# Side-chain swaps in a minibinder against a DinB family protein

The target is a DinB family protein from Paenibacillus. Its binding site is mostly helical, with a stretch of nonpolar side chains bordered by basic residues, loops and a short strand.

Target sequence: MSNWIVNQVNFSRNQTLLAASRLTDAESAIIPEGLNNNVKWNLGHIYVVTEKFGFALTGGETNTTEQFLEWFASGTSPRGWTSEPPMLNELISLLQQQLHRISESASNVEQLSRPLTESYTTSTGLHMSTVQESLNFCIYHEAMHFAAIKSIARLVQYANQ

The starting minibinder, 84 residues long: SDDSSSSSDDEFFQFNQQFFQFLFDFFDNDDDDEDFNEQSYEMLLKFLRALQSLDDDDDGINFEEFQQLFLQFFDFLDDNFSKK

Backbone model:
């Protein structure tokens, strides 16, 4: 039937990866003056949130470690990091692997129609009860952070010229 | 008629596709813009500050507010869709 969610998941992630691939690791770690995070943080944040909504809520296994949450969970910032975060290429690889894991578990109507392990309501009142709805949240969340990634990257590259 | 819960899902999908097309097209067109200047820099900085204020929790995103914020700062309707 409709595979619109699969197409959007693939397209959005590939746009994020393309944007990240245009930076060096050093550029990804720069916090522009007046802001609180960097490209690297936004990439890790996409990863940990997608592990929650793409796997934990759908009954799958997550790859999120306590260390990843300390770097990238909501409420964290690169200004507060007490250990070295992953290199940019490691984050790109993890995000590519995450896309493949999503494609294996949520790529057809039958898989997308499955209920979440428990229905979920976001803090802003968005109800979700199926895998498809949880992945739709991931697409919107990633798009917001993609916009941040592209904007931060432009600021960093302009300042370096 | 098709105004059941399936009809609501279709409207949500259609609305999202148009927004995503605009968002990704905007940033694709902006990559090689030699006109990027200090005014562009300050506009992006304001946009980013507003985005960071929306990100409270893992799930604390209001998608309508994000869409309105993005369209407001980048004149989406005037540049890409007001001609339709």
């Amino acid at each position: 039937m409709s595979n619109w969610i699969v197409n959007q998941v693939n397209f959005s992630r590939n746009q994020t990866l393309l944007a990240a691939s245009r930076l060096t690791d050093a550029e990804s770690a720069i916090i522009p003056e007046g802001l609180n995070n960097n490209v690297k943080w936004n990439l890790g944040h996409i990863y940990v949130v997608t592990e929650k909504f793409g796997f934990a809520l759908t009954g799958g296994e997550t790859n999120t470690t306590e260390q990843f949450l300390e770097w990238f969970a909501s409420g964290t910032s690169p200004r507060g990091w007490t250990s070295e975060p992953p290199m940019l290429n490691e984050l790109i690889s993890l995000l590519q692997q995450q896309l493949h894991r999503i494609s294996e578990s949520a790529s057809n109507v039958e898989q997308l129609s499955r209920p979440l392990t428990e229905s979920y309501t976001t803090s802003t009142g968005l109800h979700m009860s199926t895998v498809q709805e949880s992945l739709n949240f991931c697409i919107y969340h990633e798009a917001m952070h993609f916009a941040a990634i592209k904007s931060i990257a432009r600021l960093v590259q302009y300042a370096n010229q | 008629s098709d105004d059941s819960s399936s009809s609501s899902d279709d409207e949500f999908f259609q609305f999202n596709q148009q927004f995503f097309q605009f968002l990704f097209d905007f940033f694709d067109n902006d990559d090689d813009d030699e006109d990027f200047n200090e005014q562009s820099y300050e506009m992006l900085l304001k946009f980013l500050r507003a985005l960071q204020s929306l990100d409270d929790d893992d799930d604390g995103i209001n998608f309508e507010e994000f869409q309105q914020l993005f369209l407001q700062f980048f004149d989406f309707l005037d540049d890409n869709f007001s001609k339709k």

Binder helix 1 lays phenylalanines along the site, with F20 on target I139, Y140 and A143, and F27 on target F146, A147 and K150. Helix 2 contributes several leucines, an acidic loop reaches the region around target S123, and helix 3 adds F63 and F66.

Every structure and binding outcome here comes from computational prediction, and none is measured. Each design is built from, and compared with, the best so far, called the incumbent. Swaps always name binder residues.

## Design 1: F20Y/Q52Y/F63L

The F20Y/Q52Y/F63L variant's predicted affinity, compared with that of the starting design, is far lower. Binder Y20 moves off target I139 and Y140 toward F11, S12 and Q15. Binder Y52 hydrogen-bonds to target N37 and N42 but loses glutamine's bond to the N36 backbone, while binder L63 retains only target Y140. With all three regions disturbed, no single swap can be blamed.

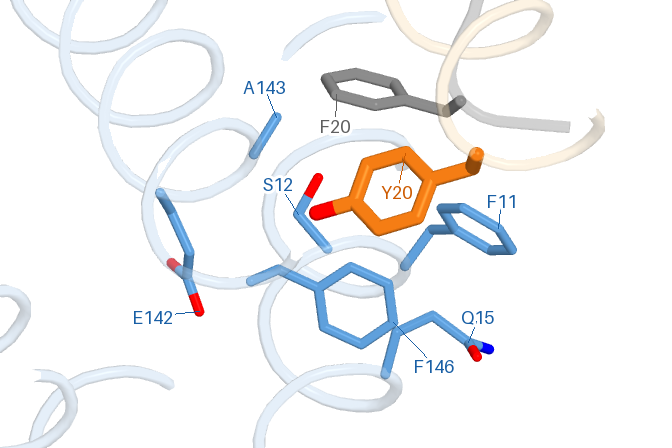
F20Y near target F11, S12, Q15 and F146, with the old binder laid onto the new pose; the old side chain is gray, the new one orange and target residues blue. In every panel, a dashed line is a polar contact in that particular model; a bond that most other predictions lack is treated as absent in the text.

## Design 2: F66Q

The F66Q variant loses a great deal of predicted affinity. In helix 3, F66 covers target A143, M144 and A147, whereas glutamine reaches only M144. Binder F70 moves onto the patch, but binder N16 loses its hydrogen bond to target Y140. This lone swap suggests that a polar amide is a poor substitute for a ring over such a nonpolar surface.

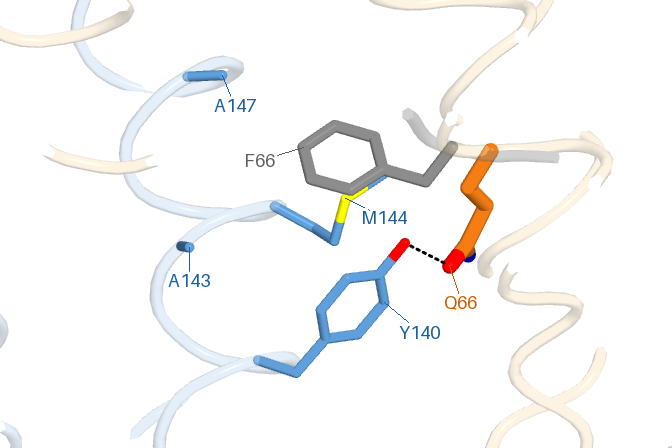
F66Q beside target Y140, A143, M144 and A147.

## Design 3: N37M/Y41W/Q52H

What N37M/Y41W/Q52H produces is far weaker predicted binding. In the incumbent, binder loop residue N37 only grazes target Y158, binder Y41 rests on target L155 and Y158, and binder Q52 hydrogen-bonds to the target's N36 and N37. The variant cannot be placed reliably, so there are no new contacts to explain the loss.

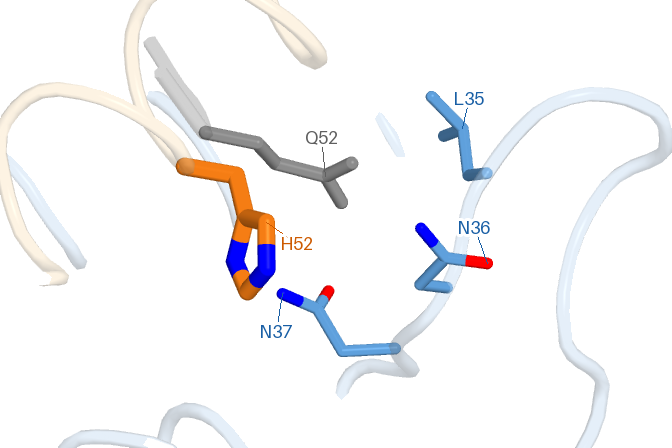
Q52H beside target L35, N36 and N37.

## Design 4: F27D/F63K/F66Q

For the F27D/F63K/F66Q variant, the predicted affinity declines steeply. Three rings from helices 1 and 3, which cover target residues including Y140, M144, F146 and A147, become charged or polar. No dependable pose emerges. Burying such groups against nonpolar surface is probably costly, and F66Q has already done harm alone.

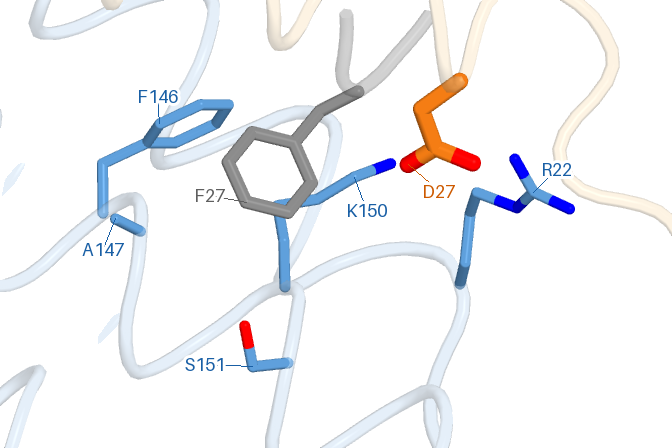
F27D near target F146, A147 and K150, with the variant laid onto the earlier design's pose.

## Design 5: N16G/F63I

Compared with the incumbent's, the N16G/F63I variant's modelled affinity is lower. Glycine removes the hydrogen bond from helix 1 to target Y140 and may also loosen the helix. Binder I63 still touches target Y140, but lacks phenylalanine's reach to L126 and F137. Either swap could contribute.

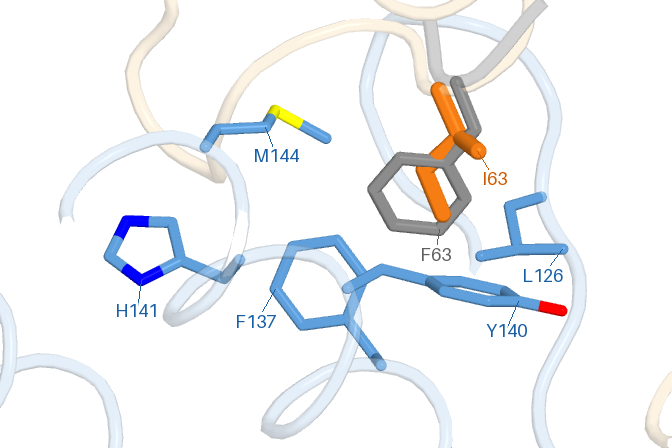
F63I among target L126, F137, Y140 and M144.

## Design 6: D59N/I61Q

The D59N/I61Q variant loses predicted affinity. In the binder loop, D59 hydrogen-bonds to target Y120 and S123, while I61 lies against target H141 and M144. Asparagine makes only glancing contacts, and glutamine shifts to target S123. The loop appears to lose both a polar and a nonpolar anchor, though their shares in the outcome cannot be separated.

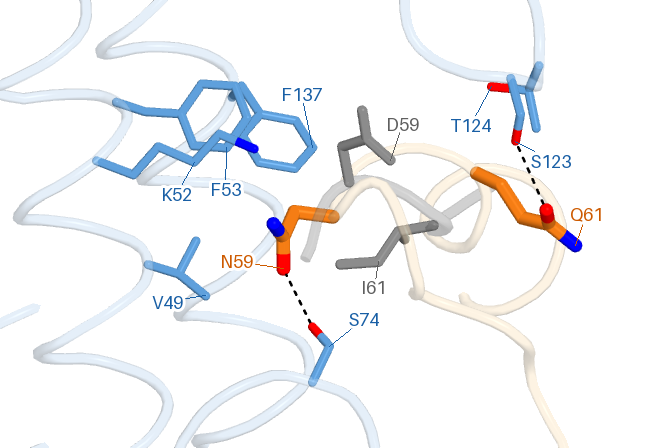
D59N/I61Q near target F53, S74, S123 and T124.

## Design 7: F20Y/D58E

What F20Y/D58E produces is essentially unaltered predicted binding. Binder Y20 keeps target Q8, I139 and A143 while letting go of Y140. The longer E58 in the binder loop trades contact with target V49 for a salt bridge to K52. Tyrosine can evidently fit at position 20, which makes it a less likely sole culprit in design 1. The starting design remains the incumbent.

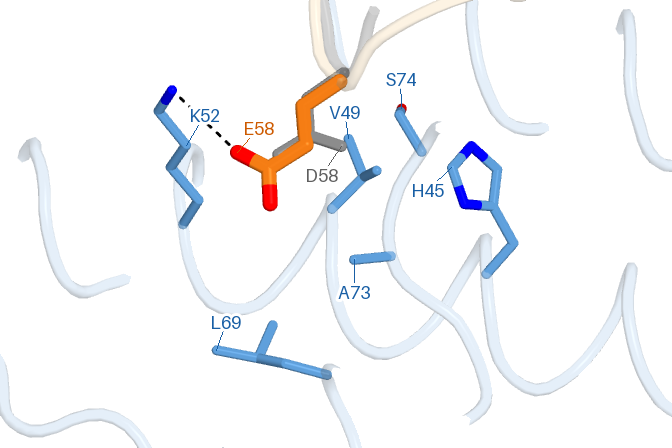
D58E near target H45, V49, K52 and S74.

## Design 8: D55L

For the D55L variant, the predicted affinity improves. Aspartate in helix 2 sits against target M144, and leucine touches both M144 and H145. A hydrocarbon side chain probably suits the methionine better than a carboxylate, which must shed water to approach it. The binder loop also adjusts, gaining hydrogen bonds from D58 to target H141 and from the D59 backbone to target S123. D55L is carried forward.

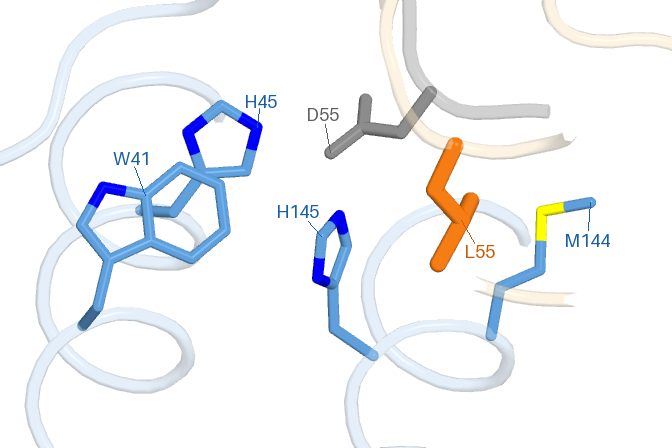
D55L beside target W41, H45, M144 and H145.

## Design 9: L51N/Q52V

The L51N/Q52V variant's computed affinity is far lower than the new incumbent's. In helix 2, L51 covers target A147 and A148, but asparagine finds no lasting contact. Binder V52 keeps target L35, yet its side chain cannot make glutamine's hydrogen bonds to target N36 and N37. The whole binder shifts, plausibly because packing and polar anchoring are lost together.

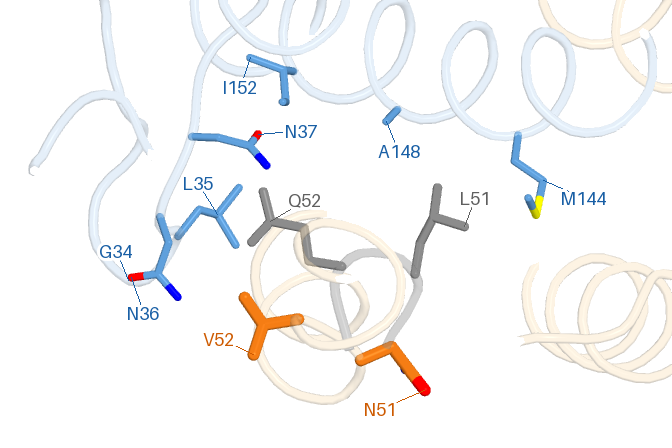
L51N/Q52V near target L35, N36, N37 and A148.

## Design 10: F24Y/L45A

The F24Y/L45A variant gains predicted affinity. In helix 1, Y24 preserves the ring's contacts with target F11, S12, Q15 and F146, adds A143, and hydrogen-bonds to S12. In helix 2, leucine's contact with target L35 gives way to alanine's with L155. The new hydroxyl is an attractive explanation, since it adds a bond without sacrificing packing, but neither swap is tested alone. Both join the incumbent.

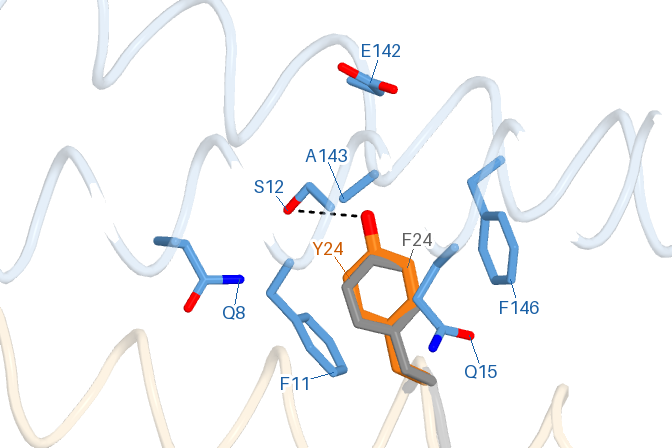
F24Y among target F11, S12, Q15, A143 and F146.

## Design 11: F20S/F27T/D59N

What F20S/F27T/D59N produces is much weaker modelled binding. Small polar side chains replace two helix 1 rings that cover target residues from I139 to K150, and the loop loses the aspartate bonded to target Y120 and S123. Lost nonpolar cover is a reasonable suspect, but the variant's placement is too uncertain to confirm it.

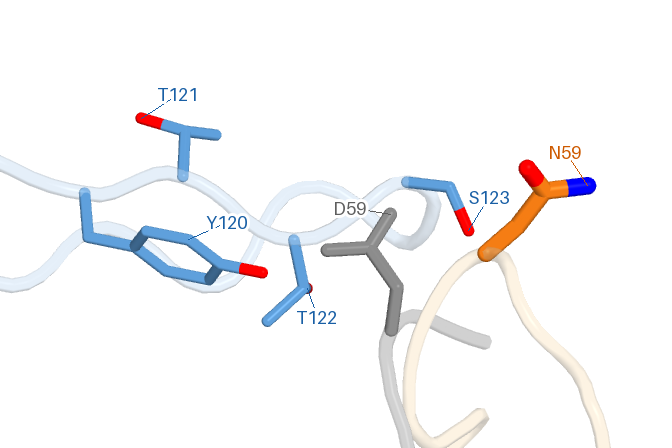
D59N beside target Y120, T121, T122 and S123, with the variant laid onto the earlier design's pose.

## Design 12: F12Q/F20M/Y24V

For the F12Q/F20M/Y24V variant, the expected affinity declines. All three swaps remove rings from helix 1. Binder Q12 hydrogen-bonds to target Y140 where phenylalanine packed against it, and binder M20 leaves target Y140 and A143 for Q8, F11 and S12. Binder V24 loses target A143 and the bond to S12. The new contacts apparently fail to repay the lost ones.

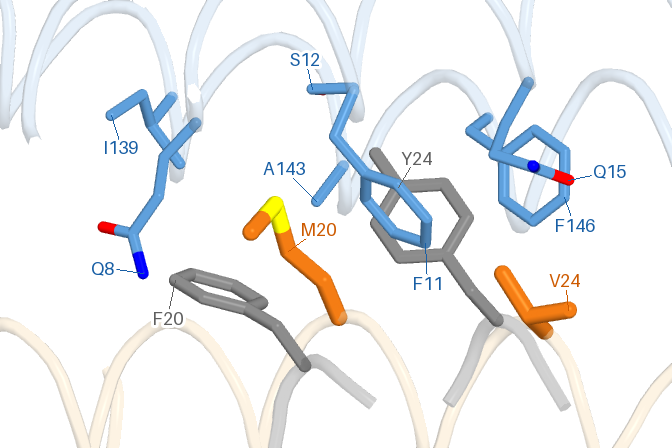
F20M/Y24V near target Q8, F11, S12, I139 and F146.

## Design 13: S7I/G60K

The S7I/G60K variant's predicted affinity is about the same as the incumbent's. Binder position 7, early in helix 1, makes no stable target contact with either side chain. Loop position 60 only brushes target S123 and T124, whether glycine or lysine. The interface changes little, and the incumbent stays.

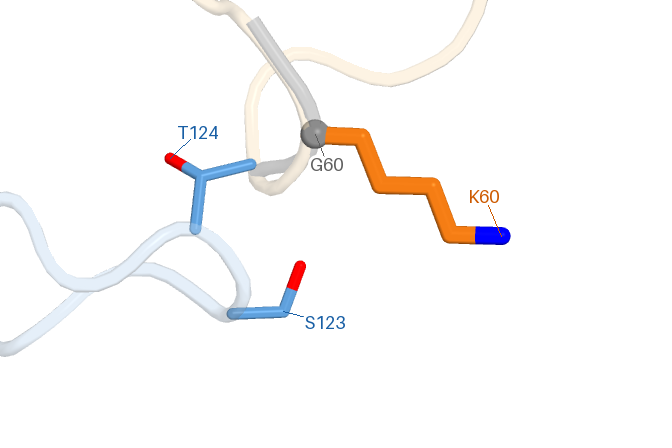
G60K beside target S123 and T124.

## Design 14: S6I/D30L/G60K

The S6I/D30L/G60K variant gains computed affinity. In helix 1, D30 only skims target R22, whereas L30 lies against target R154 and hydrogen-bonds to it through the binder backbone. Arginine's hydrocarbon stem can offer a leucine useful packing surface. Binder I6 has no settled contact and K60 remains marginal, so D30L is the likeliest contributor, although it is not isolated. All three swaps are carried forward.

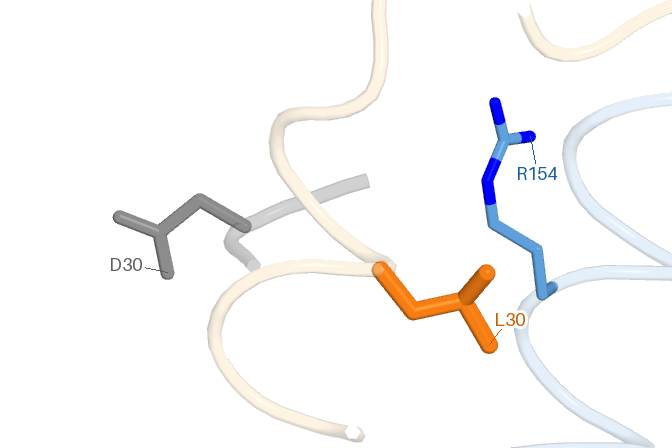
D30L beside target R154, with the old binder laid onto the new pose.

## Design 15: S7I/Q52E/I61L

What S7I/Q52E/I61L produces is roughly unchanged predicted binding. Binder E52, like glutamine, touches target L35 and hydrogen-bonds to the N36–N37 loop. Binder L61 keeps target H141 and M144 and adds F137, but loses the backbone bond to target T124. Binder I7 remains uninvolved. These conservative interface swaps seem to preserve the old roles, and none is adopted.

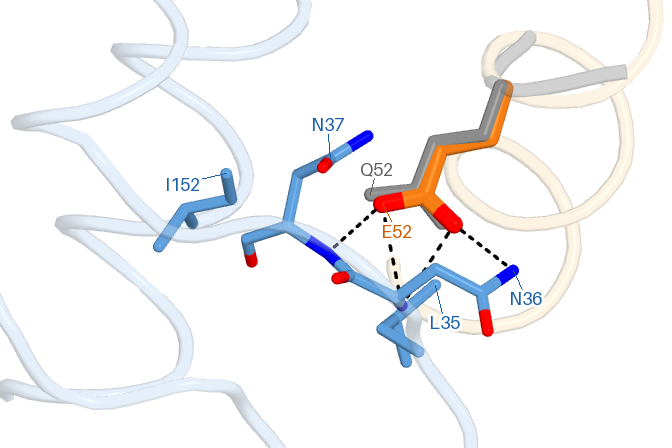
Q52E beside target L35, N36, N37 and I152.

## Design 16: Q17Y/M43G/Q52E

For the Q17Y/M43G/Q52E variant, the modelled affinity holds steady. In helix 1, Q17 grazes target Q8, while tyrosine reaches target W4. Binder position 43 has no regular partner on the target before or after, and E52 again bonds to target N36 and N37. An added contact need not bring a gain, and the incumbent stands.

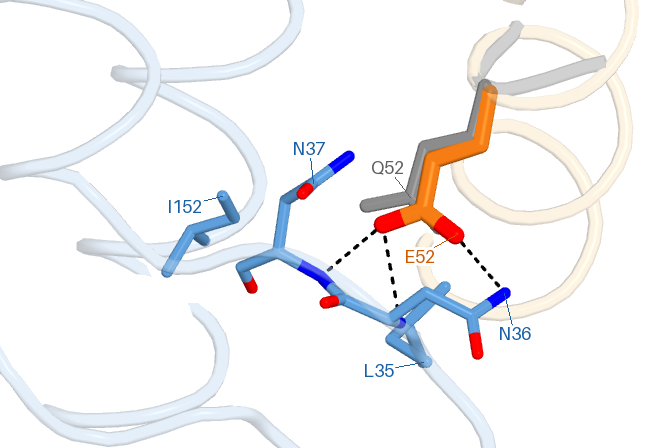
Q52E with target L35, N36, N37 and I152.

## Design 17: Y41R/A45F/F63L

Against the incumbent, the Y41R/A45F/F63L variant's predicted affinity is about the same. In helix 2, R41 keeps target Y158 but loses L155, while F45 settles on target G34 and L35, where alanine had little contact. Binder position 63 exchanges target Y140 for M144. Gains and losses may cancel, or each may be small. The swaps are not kept.

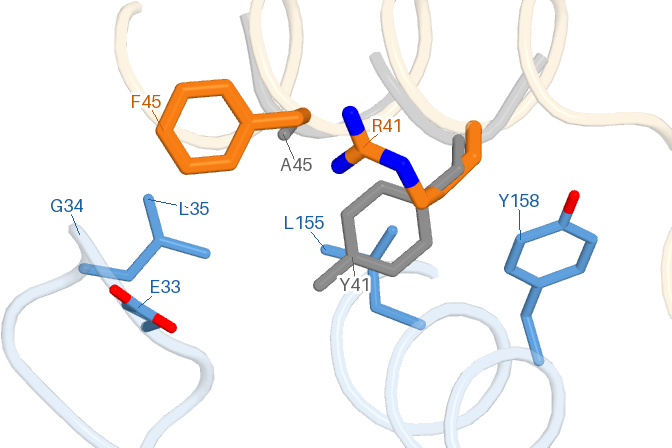
Y41R/A45F near target G34, L35, L155 and Y158.

## Design 18: Q17Y

The Q17Y variant keeps about the same predicted affinity. Here tyrosine, like the glutamine it replaces, only skirts target Q8, and the contact with target W4 from design 16 does not recur. This helix 1 position seems peripheral, and the incumbent is unchanged.

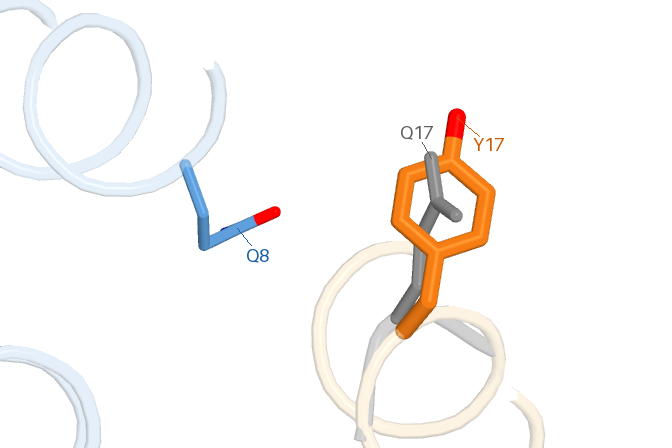
Q17Y beside target Q8.

## The resulting binder

The best overall is design 14, which carries S6I/F24Y/D30L/L45A/D55L/G60K. It is predicted to bind far better than the start, and its interface is modelled with confidence.

Final sequence: SDDSSISSDDEFFQFNQQFFQFLYDFFDNLDDDEDFNEQSYEMLAKFLRALQSLLDDDDKINFEEFQQLFLQFFDFLDDNFSKK

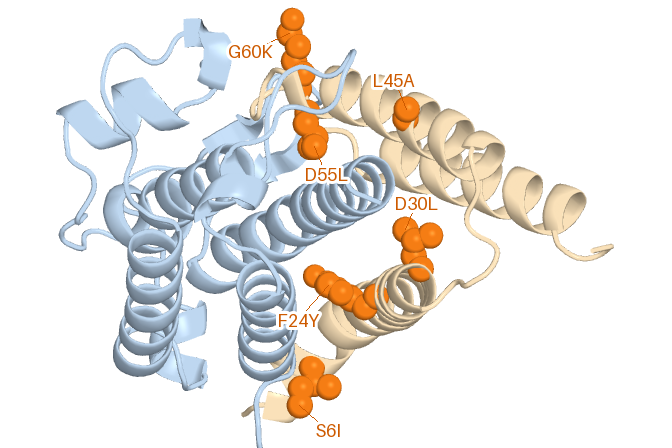
The whole final complex, with the target pale blue, the binder pale orange and side chains that differ from the start as orange spheres.

## What this target wants from a binder

The predictions favor broad nonpolar cover of the target helix running through Y140, A143, M144, F146 and A147. Binder F20, F27 and F66 supply rings, and L51, L55 and I61 supply aliphatic packing, which L44 and L48 extend toward target S151. The cleanest evidence comes from single swaps: leucine is preferred to aspartate at binder position 55, and phenylalanine to glutamine at 66.

Around that core, the predictions favor polar groups with definite partners: binder Y24 with target S12, glutamine or glutamate at binder position 52 with target N36 and N37, and binder D59 with target Y120 and S123. Leucine at binder position 30 appears to suit target R154. These preferences rest on combined swaps and are less certain.

Binder positions 7, 17, 43 and 60 tolerate the swaps tried. The designs to avoid are those that put small polar or charged side chains in place of the core rings and aliphatic residues, or that strip the hydrogen bonds from binder positions 52 and 59.